Biochemist: The target is a Bifidobacterium sequence annotated as serine-pyruvate aminotransferase: MAVIRETDIIAGMDAYDTWCDAARKLIGTEPPTRIAPTLPRPTMALAVRYSLHMLETKAPGPGVEVRVAPWGAVKILDGPASDPHNLTPPDVIELDPDVWLRVASGVTTWSEEREAGHISAVGERDDLSAILPLG

The starting nanobody, numbered sequentially, is: QVQLVESGGGLVQAGGSLRLSCAASGYTISRYTMGWYRQAPGKERELVAGIFRSLGTPYYADSVKGRFTISRDNAKNTVYLQMNSLKPEDTAVYYCAAAGTEDGPLTYWGQGTQVTVSS

Modelled complex:
């Protein structure tokens, strides 16, 4: 249910900060949309889960599913939840972990990643630029 | 061996202030994210405030924003929670928490310090 356990949030914050520090060291050495620091899988998982928690806290609601496989997914924003019984199509956004972490931290903008072809989106609510970065 | 030792808890009247301290040993706080949790009787432990290691950016739960301030002193290896405008609903055991090291648990915890706010 929760994308991160309450008692794990400190570890999540630390993992996110670790990713951000590693990413910042790469700024200027490669194109921003290719920044992908090498980190252990548990660190990546916690960083993604924590930043998705920040997202759902900032923009709560059932309207859009944001998926960052394999680590997690949250629903955000107002509006109708998808409902196949009422023929309400799903609004889904899917990003790779480093793509998500770049836009969440502000290493890149939403439009930079979309122009790079890194964002998969179905539905009308396919632009999160107004609520990014998260910090 | 990592140890986190909280102090500064006590009994205070509503509207009062307390400052909690968390002294760390076997652990360099400037290298890790630190925070404060609290647990009221019959409730789950909840995050109150956190402080990122890099820029020292604070995080606060909505219930304490504007009233509580987290800070750290790297030279003393100590994290603080300044609690102002205390309310009876702030009554809880407060725990210092620290992000785990590579070879340790996911999170290190202190023993807790009781804060009681009387009406």
């Amino acid at each position: 249910m929760a994308v991160i356990r309450e008692t794990d949030i400190i570890a999540g914050m630390d993992a996110y900060d670790t990713w951000c520090d590693a990413a910042r060291k790469l700024i200027g050495t490669e194109p921003p949309t290719r920044i992908a620091p090498t980190l252990p899988r548990p660190t990546m998982a916690l960083a993604v889960r924590y930043s998705l928690h920040m997202l759902e806290t900032k923009a709560p609601g059932p309207g859009v599913e944001v998926r960052v496989a394999p680590w997690g997914a949250v629903k955000i924003l107002d509006g109708p939840a998808s409902d196949p019984h009422n023929l309400t199509p799903p609004d889904v956004i899917e990003l790779d972990p480093d793509v998500w972490l770049r836009v969440a931290s502000g290493v890149t903008t939403w439009s930079e990643e979309r122009e790079a072809g890194h964002i998969s989106a179905v539905g009308e609510r396919d632009d999160l630029s107004a609520i990014l970065p998260l910090g | 061996q990592v140890q986190l030792v909280e102090s500064g808890g006590g009994l205070v009247q509503a509207g009062g202030s307390l400052r909690l301290s968390c002294a760390a040993s076997g652990y360099t706080i400037s290298r890790y994210t630190m925070g404060w949790y609290r647990q009221a009787p019959g409730k789950e432990r909840e995050l109150v405030a956190g402080i990122f290691r890099s820029l020292g950016t604070p995080y606060y739960a909505d219930s304490v924003k504007g009233r509580f301030t987290i800070s750290r002193d790297n030279a003393k290896n100590t994290v603080y929670l300044q609690m102002n405008s205390l309310k009876p609903e702030d009554t809880a055991v407060y725990y210092c928490a620290a992000a785990g090291t590579e070879d340790g648990p996911l999170t290190y915890w202190g023993q807790g310090t009781q804060v009681t706010v009387s009406s």

Where do they meet?

Structural biologist: On target helices spanning Glu6 to Asp21 and Pro42 to Thr57, where hydrophobic Ile10 and Met13 lie beside acidic Asp14, Asp17 and Asp21. The binder uses its framework and all three CDR loops. Every structure and substitution effect here is computed, not measured.

Biochemist: Say whether lysine in place of the binder's Tyr32, with serine in place of Gly35, raises predicted binding.

Structural biologist: It doesn't; it lowers it. In CDR1, Lys32 forms a salt bridge with target Asp14, and Ser35 packs against target Ile10. But binder Arg53 loses its own bridge to Asp14, so the new charge may merely displace an existing partner. The starting design remains the parent sequence.

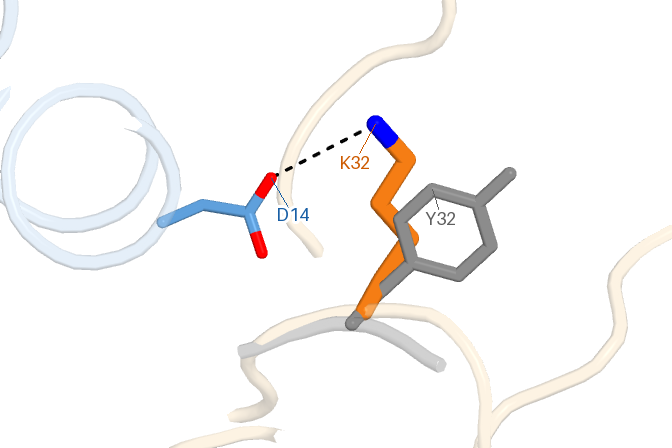
Lysine in place of Tyr32 near Asp14, with the old side chain gray, the new one orange and target residues blue. Dashes in these pictures mark polar contacts in a single prediction; the text goes by what most predictions agree on, which may be fewer bonds.

Biochemist: Would you expect histidine in place of both Thr33 and Ser54 to destabilise the complex?

Structural biologist: Yes, it is likely destabilised severely, and no reliable pose emerges. Thr33 normally nestles against target Ile10, Met13 and Asp14, hydrogen-bonding to the last, while Ser54 in CDR2 bonds to target Asp17. A ring may crowd position 33, though either substitution could be responsible.

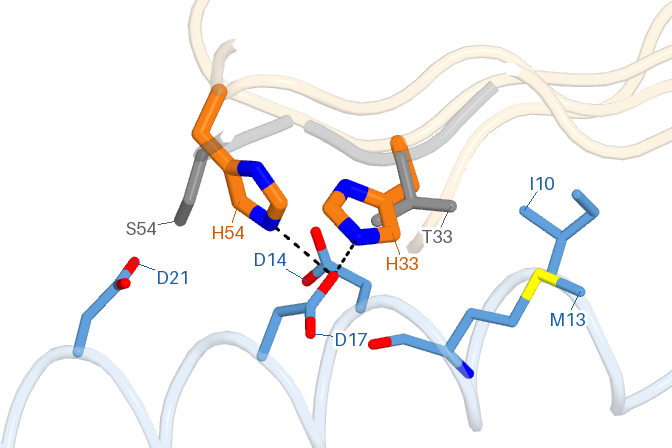
Histidine in place of Thr33 and Ser54, with target Ile10, Met13, Asp14 and Asp17.

Biochemist: Hypothetically, would phenylalanine in place of Tyr32, with serine in place of Gly50, make binding worse or better?

Structural biologist: Neither, by prediction. Both rings at 32 only graze target Asp14. Ser50 in CDR2 gains packing on target Met13, but binder Arg53 loses some on Asp17 and Thr18, perhaps an even trade. The parent sequence stays.

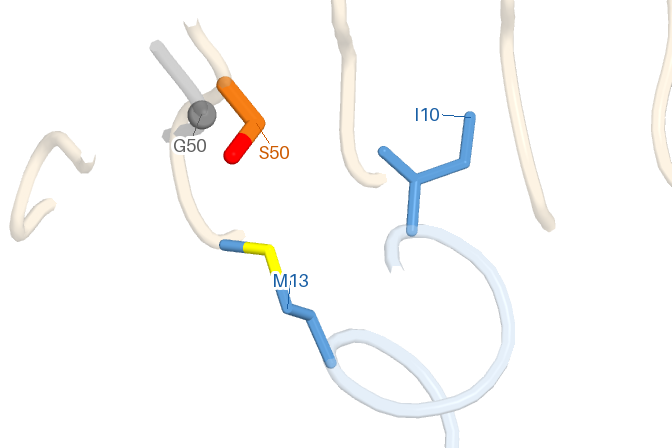
Serine in place of Gly50, with target Ile10 and Met13.

Biochemist: How is predicted binding affected by phenylalanine in place of Ser54 and isoleucine in place of Leu55?

Structural biologist: Positively. Phe54 gives up serine's side-chain hydrogen bond but lies across target Asp17, Thr18 and Asp21. Ile55 makes a backbone hydrogen bond to Asp17, where leucine had no lasting contact. Broader coverage of the helix may help, though neither substitution can be credited alone. This mutant becomes the parent sequence.

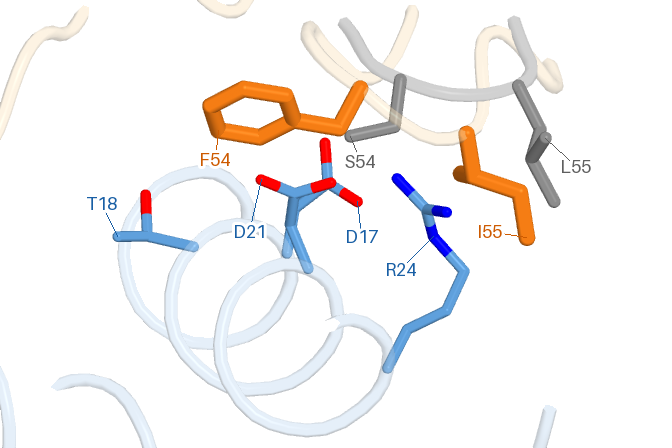
Phenylalanine in place of Ser54 and isoleucine in place of Leu55, with target Asp17, Thr18 and Asp21.

Biochemist: Say whether leucine in place of Ile55, with phenylalanine in place of Pro105, raises modelled binding.

Structural biologist: It doesn't; it lowers it. Leu55 keeps the backbone bond. In CDR3, however, Phe105 loses proline's packing against target Pro42 and Leu46, and binder Thr101 stops packing on Asp14 and Ala15. The ring may fit that patch poorly. Neither substitution is kept.

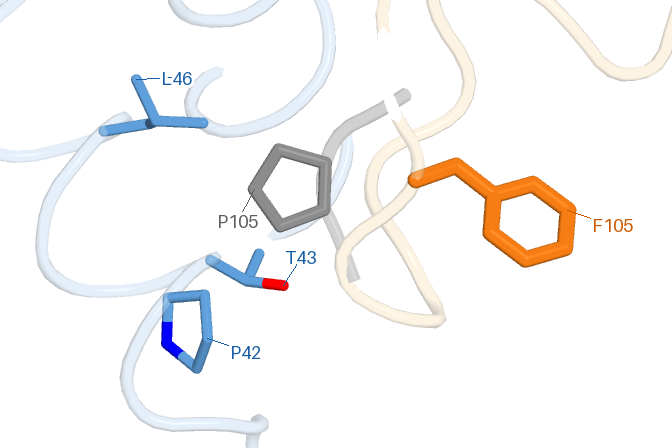
Phenylalanine in place of Pro105, with target Pro42, Thr43 and Leu46.

Biochemist: Would you expect serine in place of Thr33, with tyrosine in place of Gly100, to destabilise the complex?

Structural biologist: No, stability likely stays the same. Ser33 loses packing on target Ile10 and Met13 but retains the hydrogen bond to Asp14, suggesting that the hydroxyl matters more than the methyl. Tyr100 in CDR3, like glycine, scarcely reaches Asp14. The parent sequence is unchanged.

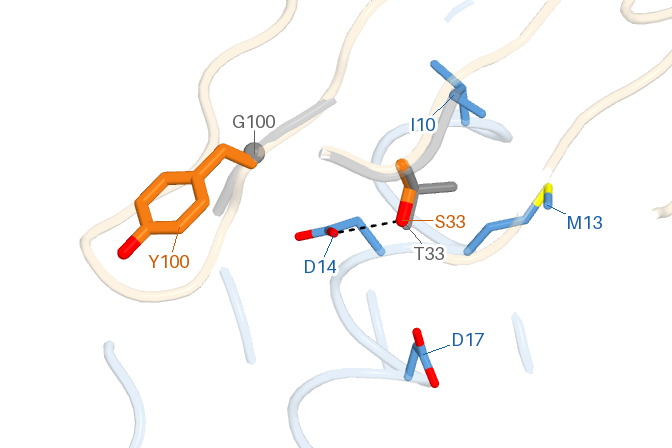
Serine in place of Thr33 and tyrosine in place of Gly100, with target Ile10, Met13 and Asp14.

Biochemist: Hypothetically, would serine in place of Phe54, with isoleucine in place of Pro105, make binding worse or better?

Structural biologist: Neither is predicted. Ser54 trades the ring's packing for hydrogen bonds to target Asp17 and Asp21, so this spot seems to accept either chemistry. Ile105 covers target Pro42 and Leu46 as proline does. The mutant is set aside.

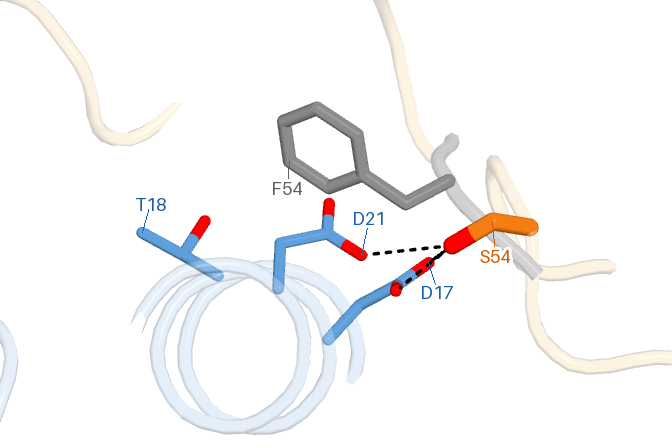
Serine in place of Phe54, with target Asp17, Thr18 and Asp21.

Biochemist: How is computed binding affected by glycine in place of Ile55 and isoleucine in place of Ala99?

Structural biologist: Very negatively, with no dependable pose. In the parent sequence, which stays, Ala99 of CDR3 sits against target Ile10 and Ala11, where a branched side chain may lack room. Glycine could also loosen the CDR2 backbone that bonds to target Asp17.

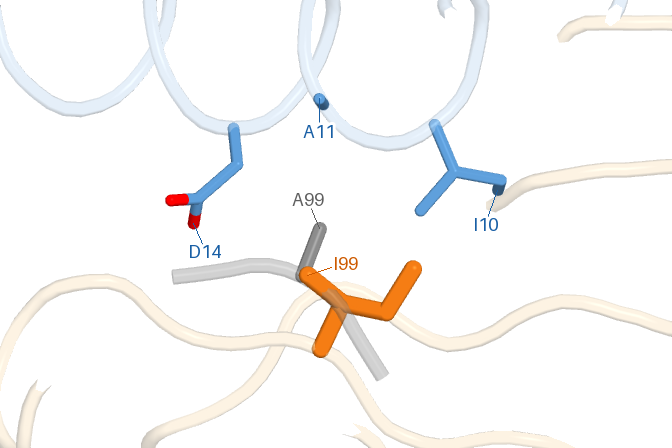
Isoleucine in place of Ala99, with target Ile10, Ala11 and Asp14.

Biochemist: Say whether aspartate in place of Gly56, with isoleucine in place of Pro105, raises predicted binding.

Structural biologist: It does. Position 56 in CDR2 makes no stable target contact before or after, and Ile105 preserves the packing on target Pro42 and Leu46. The gains lie elsewhere: binder Ile55 settles against target Tyr16 and Asp17, and binder Tyr59 against target Tyr50. A subtle reshaping of CDR2 is possible, but the substituted residues' own contacts don't explain the result. Both enter the parent sequence.

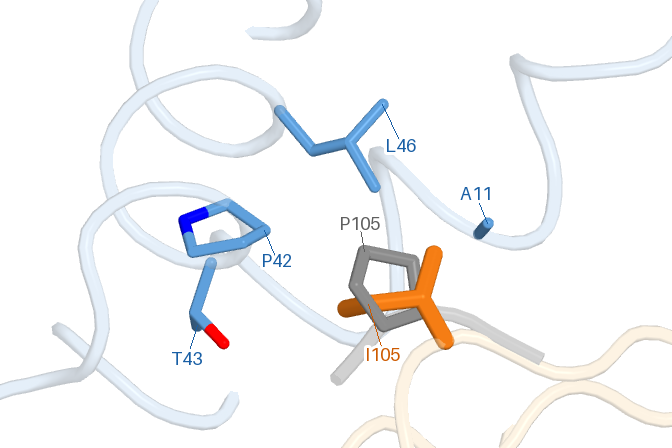
Isoleucine in place of Pro105, with target Pro42, Thr43 and Leu46.

Biochemist: Would you expect serine in place of Thr28, with phenylalanine in place of Tyr32, to destabilise the complex?

Structural biologist: No, stability is likely unchanged. Position 28 in CDR1 stays clear of the target, and 32 still only brushes target Asp14, so tyrosine's hydroxyl appears dispensable. The parent sequence stands.

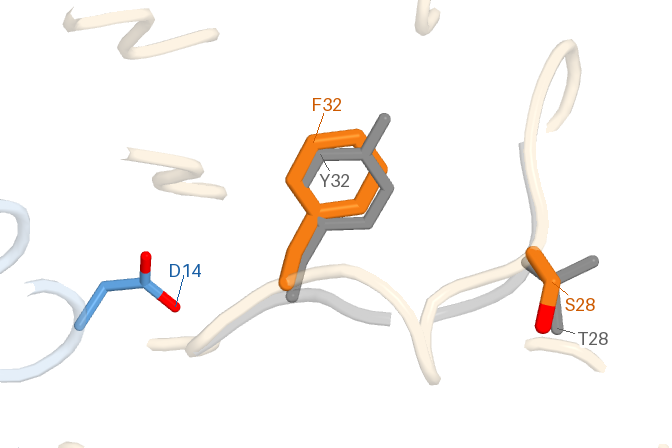
Phenylalanine in place of Tyr32 and serine in place of Thr28, with target Asp14.

Biochemist: Hypothetically, would threonine in place of Phe52, with methionine in place of Phe54, make binding worse or better?

Structural biologist: Much worse, by prediction. Phe52 in CDR2 spans target Met13, Asp17 and Tyr50, whereas threonine reaches only Met13. Binder Arg53 and Ile55 also lose their backbone bonds to Asp17. Met54 preserves its predecessor's contacts, so suspicion falls on position 52. Both substitutions are dropped.

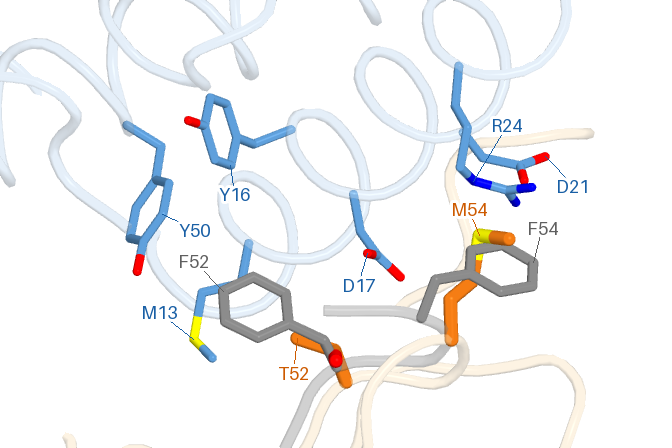
Threonine in place of Phe52 and methionine in place of Phe54, with target Met13, Asp17, Asp21 and Tyr50.

Biochemist: How is modelled binding affected by leucine in place of Phe52 and phenylalanine in place of Ala99?

Structural biologist: Very negatively. Leu52 also reaches only target Met13, so hydrophobicity alone seems insufficient. Phe99 still touches target Ile10 and Ala11, but the binder shifts, and its framework Tyr37 loses hold of target Glu6. Lost reach at 52 and extra bulk at 99 could both contribute. The parent sequence stays.

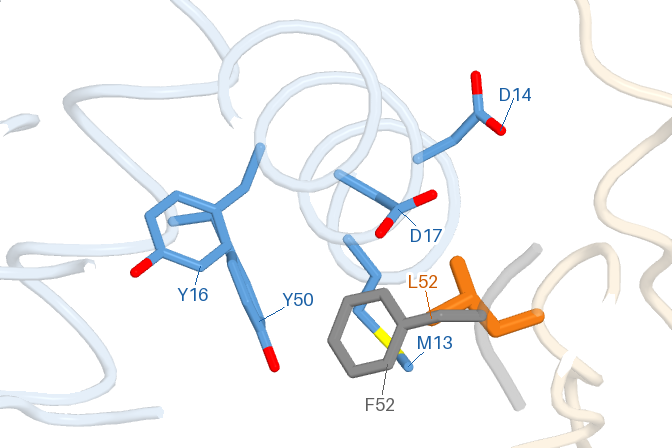
Leucine in place of Phe52, with target Met13, Asp17 and Tyr50.

Biochemist: Say whether arginine in place of Thr33, with leucine in place of Tyr59, raises predicted binding.

Structural biologist: It doesn't; it lowers it sharply, leaving no trustworthy pose. Arginine could in principle pair with target Asp14, but may be too long for threonine's niche. Leucine also removes the CDR2 ring that contacts target Ile9, Met13 and Tyr50, and the hydroxyl that bonds to target His53. Neither is kept.

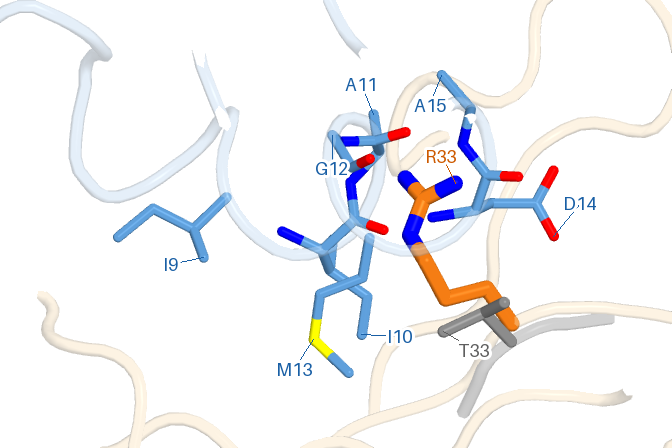
Arginine in place of Thr33, laid onto the parent sequence's pose, with target Ile10, Met13 and Asp14.

Biochemist: Would you expect lysine in place of Arg53, with asparagine in place of Gly100, to destabilise the complex?

Structural biologist: No, stability likely holds level. Lys53 reproduces arginine's salt bridge to target Asp14 and its hydrogen bonds to Asp17 and Thr18, so either long, positive side chain seems to serve. Asn100 hardly meets the target. The parent sequence remains.

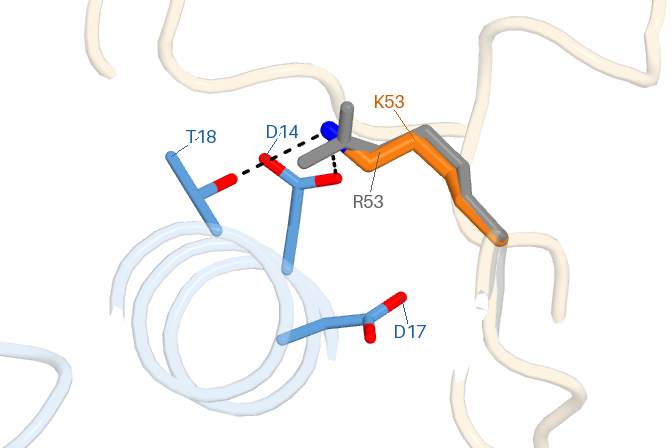
Lysine in place of Arg53, with target Asp14, Asp17 and Thr18.

Biochemist: Hypothetically, would valine in place of Thr33, with isoleucine in place of Gly35, make binding worse or better?

Structural biologist: Far worse is the prediction, without a credible pose. Valine has threonine's shape but no hydroxyl for target Asp14. Isoleucine adds bulk where glycine already skims target Ile10. Either could be at fault, and both are discarded.

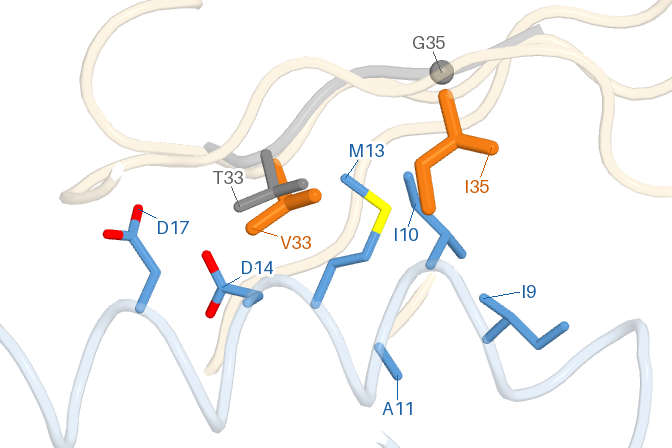
Valine in place of Thr33 and isoleucine in place of Gly35, laid onto the parent sequence's pose, with target Ile10, Met13 and Asp14.

Biochemist: How is computed binding affected by tyrosine in place of Phe54 and arginine in place of Ile55?

Structural biologist: Negatively. Tyr54 adds packing on target Thr18, and Arg55 gains a salt bridge to Asp17. Yet binder Phe52 and Tyr59 both lose target Tyr50, and Tyr59's bond to target His53 disappears. Those losses may outweigh the new charge pair, so the parent sequence stays.

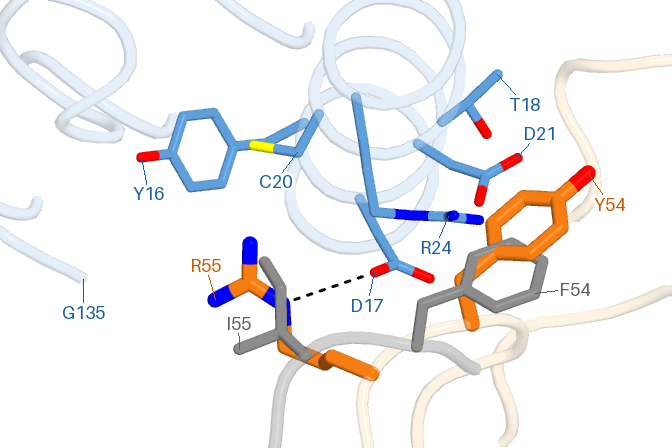
Tyrosine in place of Phe54 and arginine in place of Ile55, with target Tyr16, Asp17, Thr18 and Asp21.

Biochemist: Say whether lysine in place of Thr33, with alanine in place of Phe54, raises predicted binding.

Structural biologist: It doesn't; it lowers it greatly, and the pose is unresolved. Alanine forfeits the ring that covers target Asp17 and Asp21, but small serine was tolerated there earlier. Lysine crowding position 33, beside target Ile10 and Met13, is the likelier cause. This mutant is dropped.

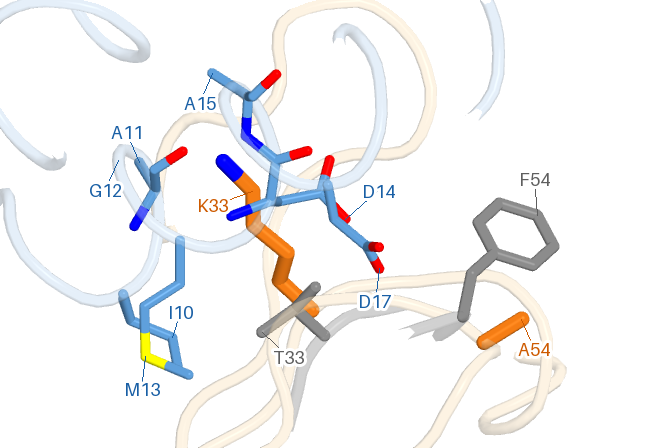
Lysine in place of Thr33 and alanine in place of Phe54, laid onto the parent sequence's pose, with target Ile10, Met13, Asp14 and Asp17.

Biochemist: Which design comes out best overall?

Structural biologist: The one carrying Phe54, Ile55, Asp56 and Ile105. It has a confidently modelled interface and is predicted to bind better than the start: QVQLVESGGGLVQAGGSLRLSCAASGYTISRYTMGWYRQAPGKERELVAGIFRFIDTPYYADSVKGRFTISRDNAKNTVYLQMNSLKPEDTAVYYCAAAGTEDGILTYWGQGTQVTVSS

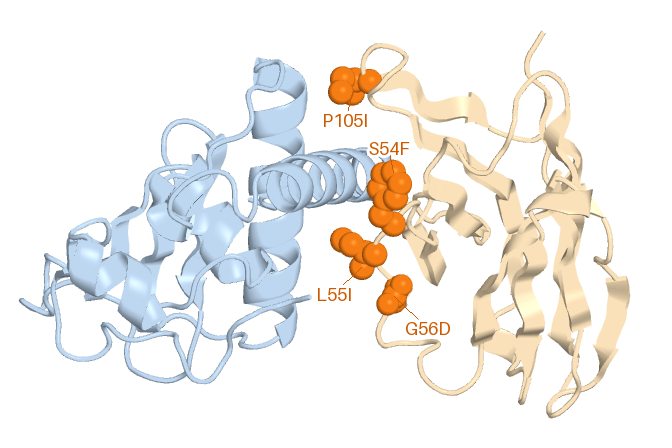
The final complex, with the target pale blue, the binder pale orange and side chains that differ from the start as orange spheres.

Biochemist: So what does this target want from a binder?

Structural biologist: The predictions favor a small hydroxyl side chain at binder position 33 and a positive one at 53, both engaging target Asp14. They favor aromatic rings at 52 and 59 across target Met13 and Tyr50, and a CDR2 backbone bonded to Asp17. Binder Tyr37 and Leu47 hold the target's Glu6 end, while Thr101 bonds to Asp14 and Thr18. Phenylalanine or serine suits 54, isoleucine suits 55, and proline or isoleucine suits 105, against target Pro42 and Leu46. Asp56 accompanies a gain without direct contact.

Since the substitutions come in pairs, blame is inferred. Still, the predictions argue against bulk at 33, 35 and 99, a smaller side chain at 52, a ring at 105, and adding positive charges simply because the target's helix is acidic.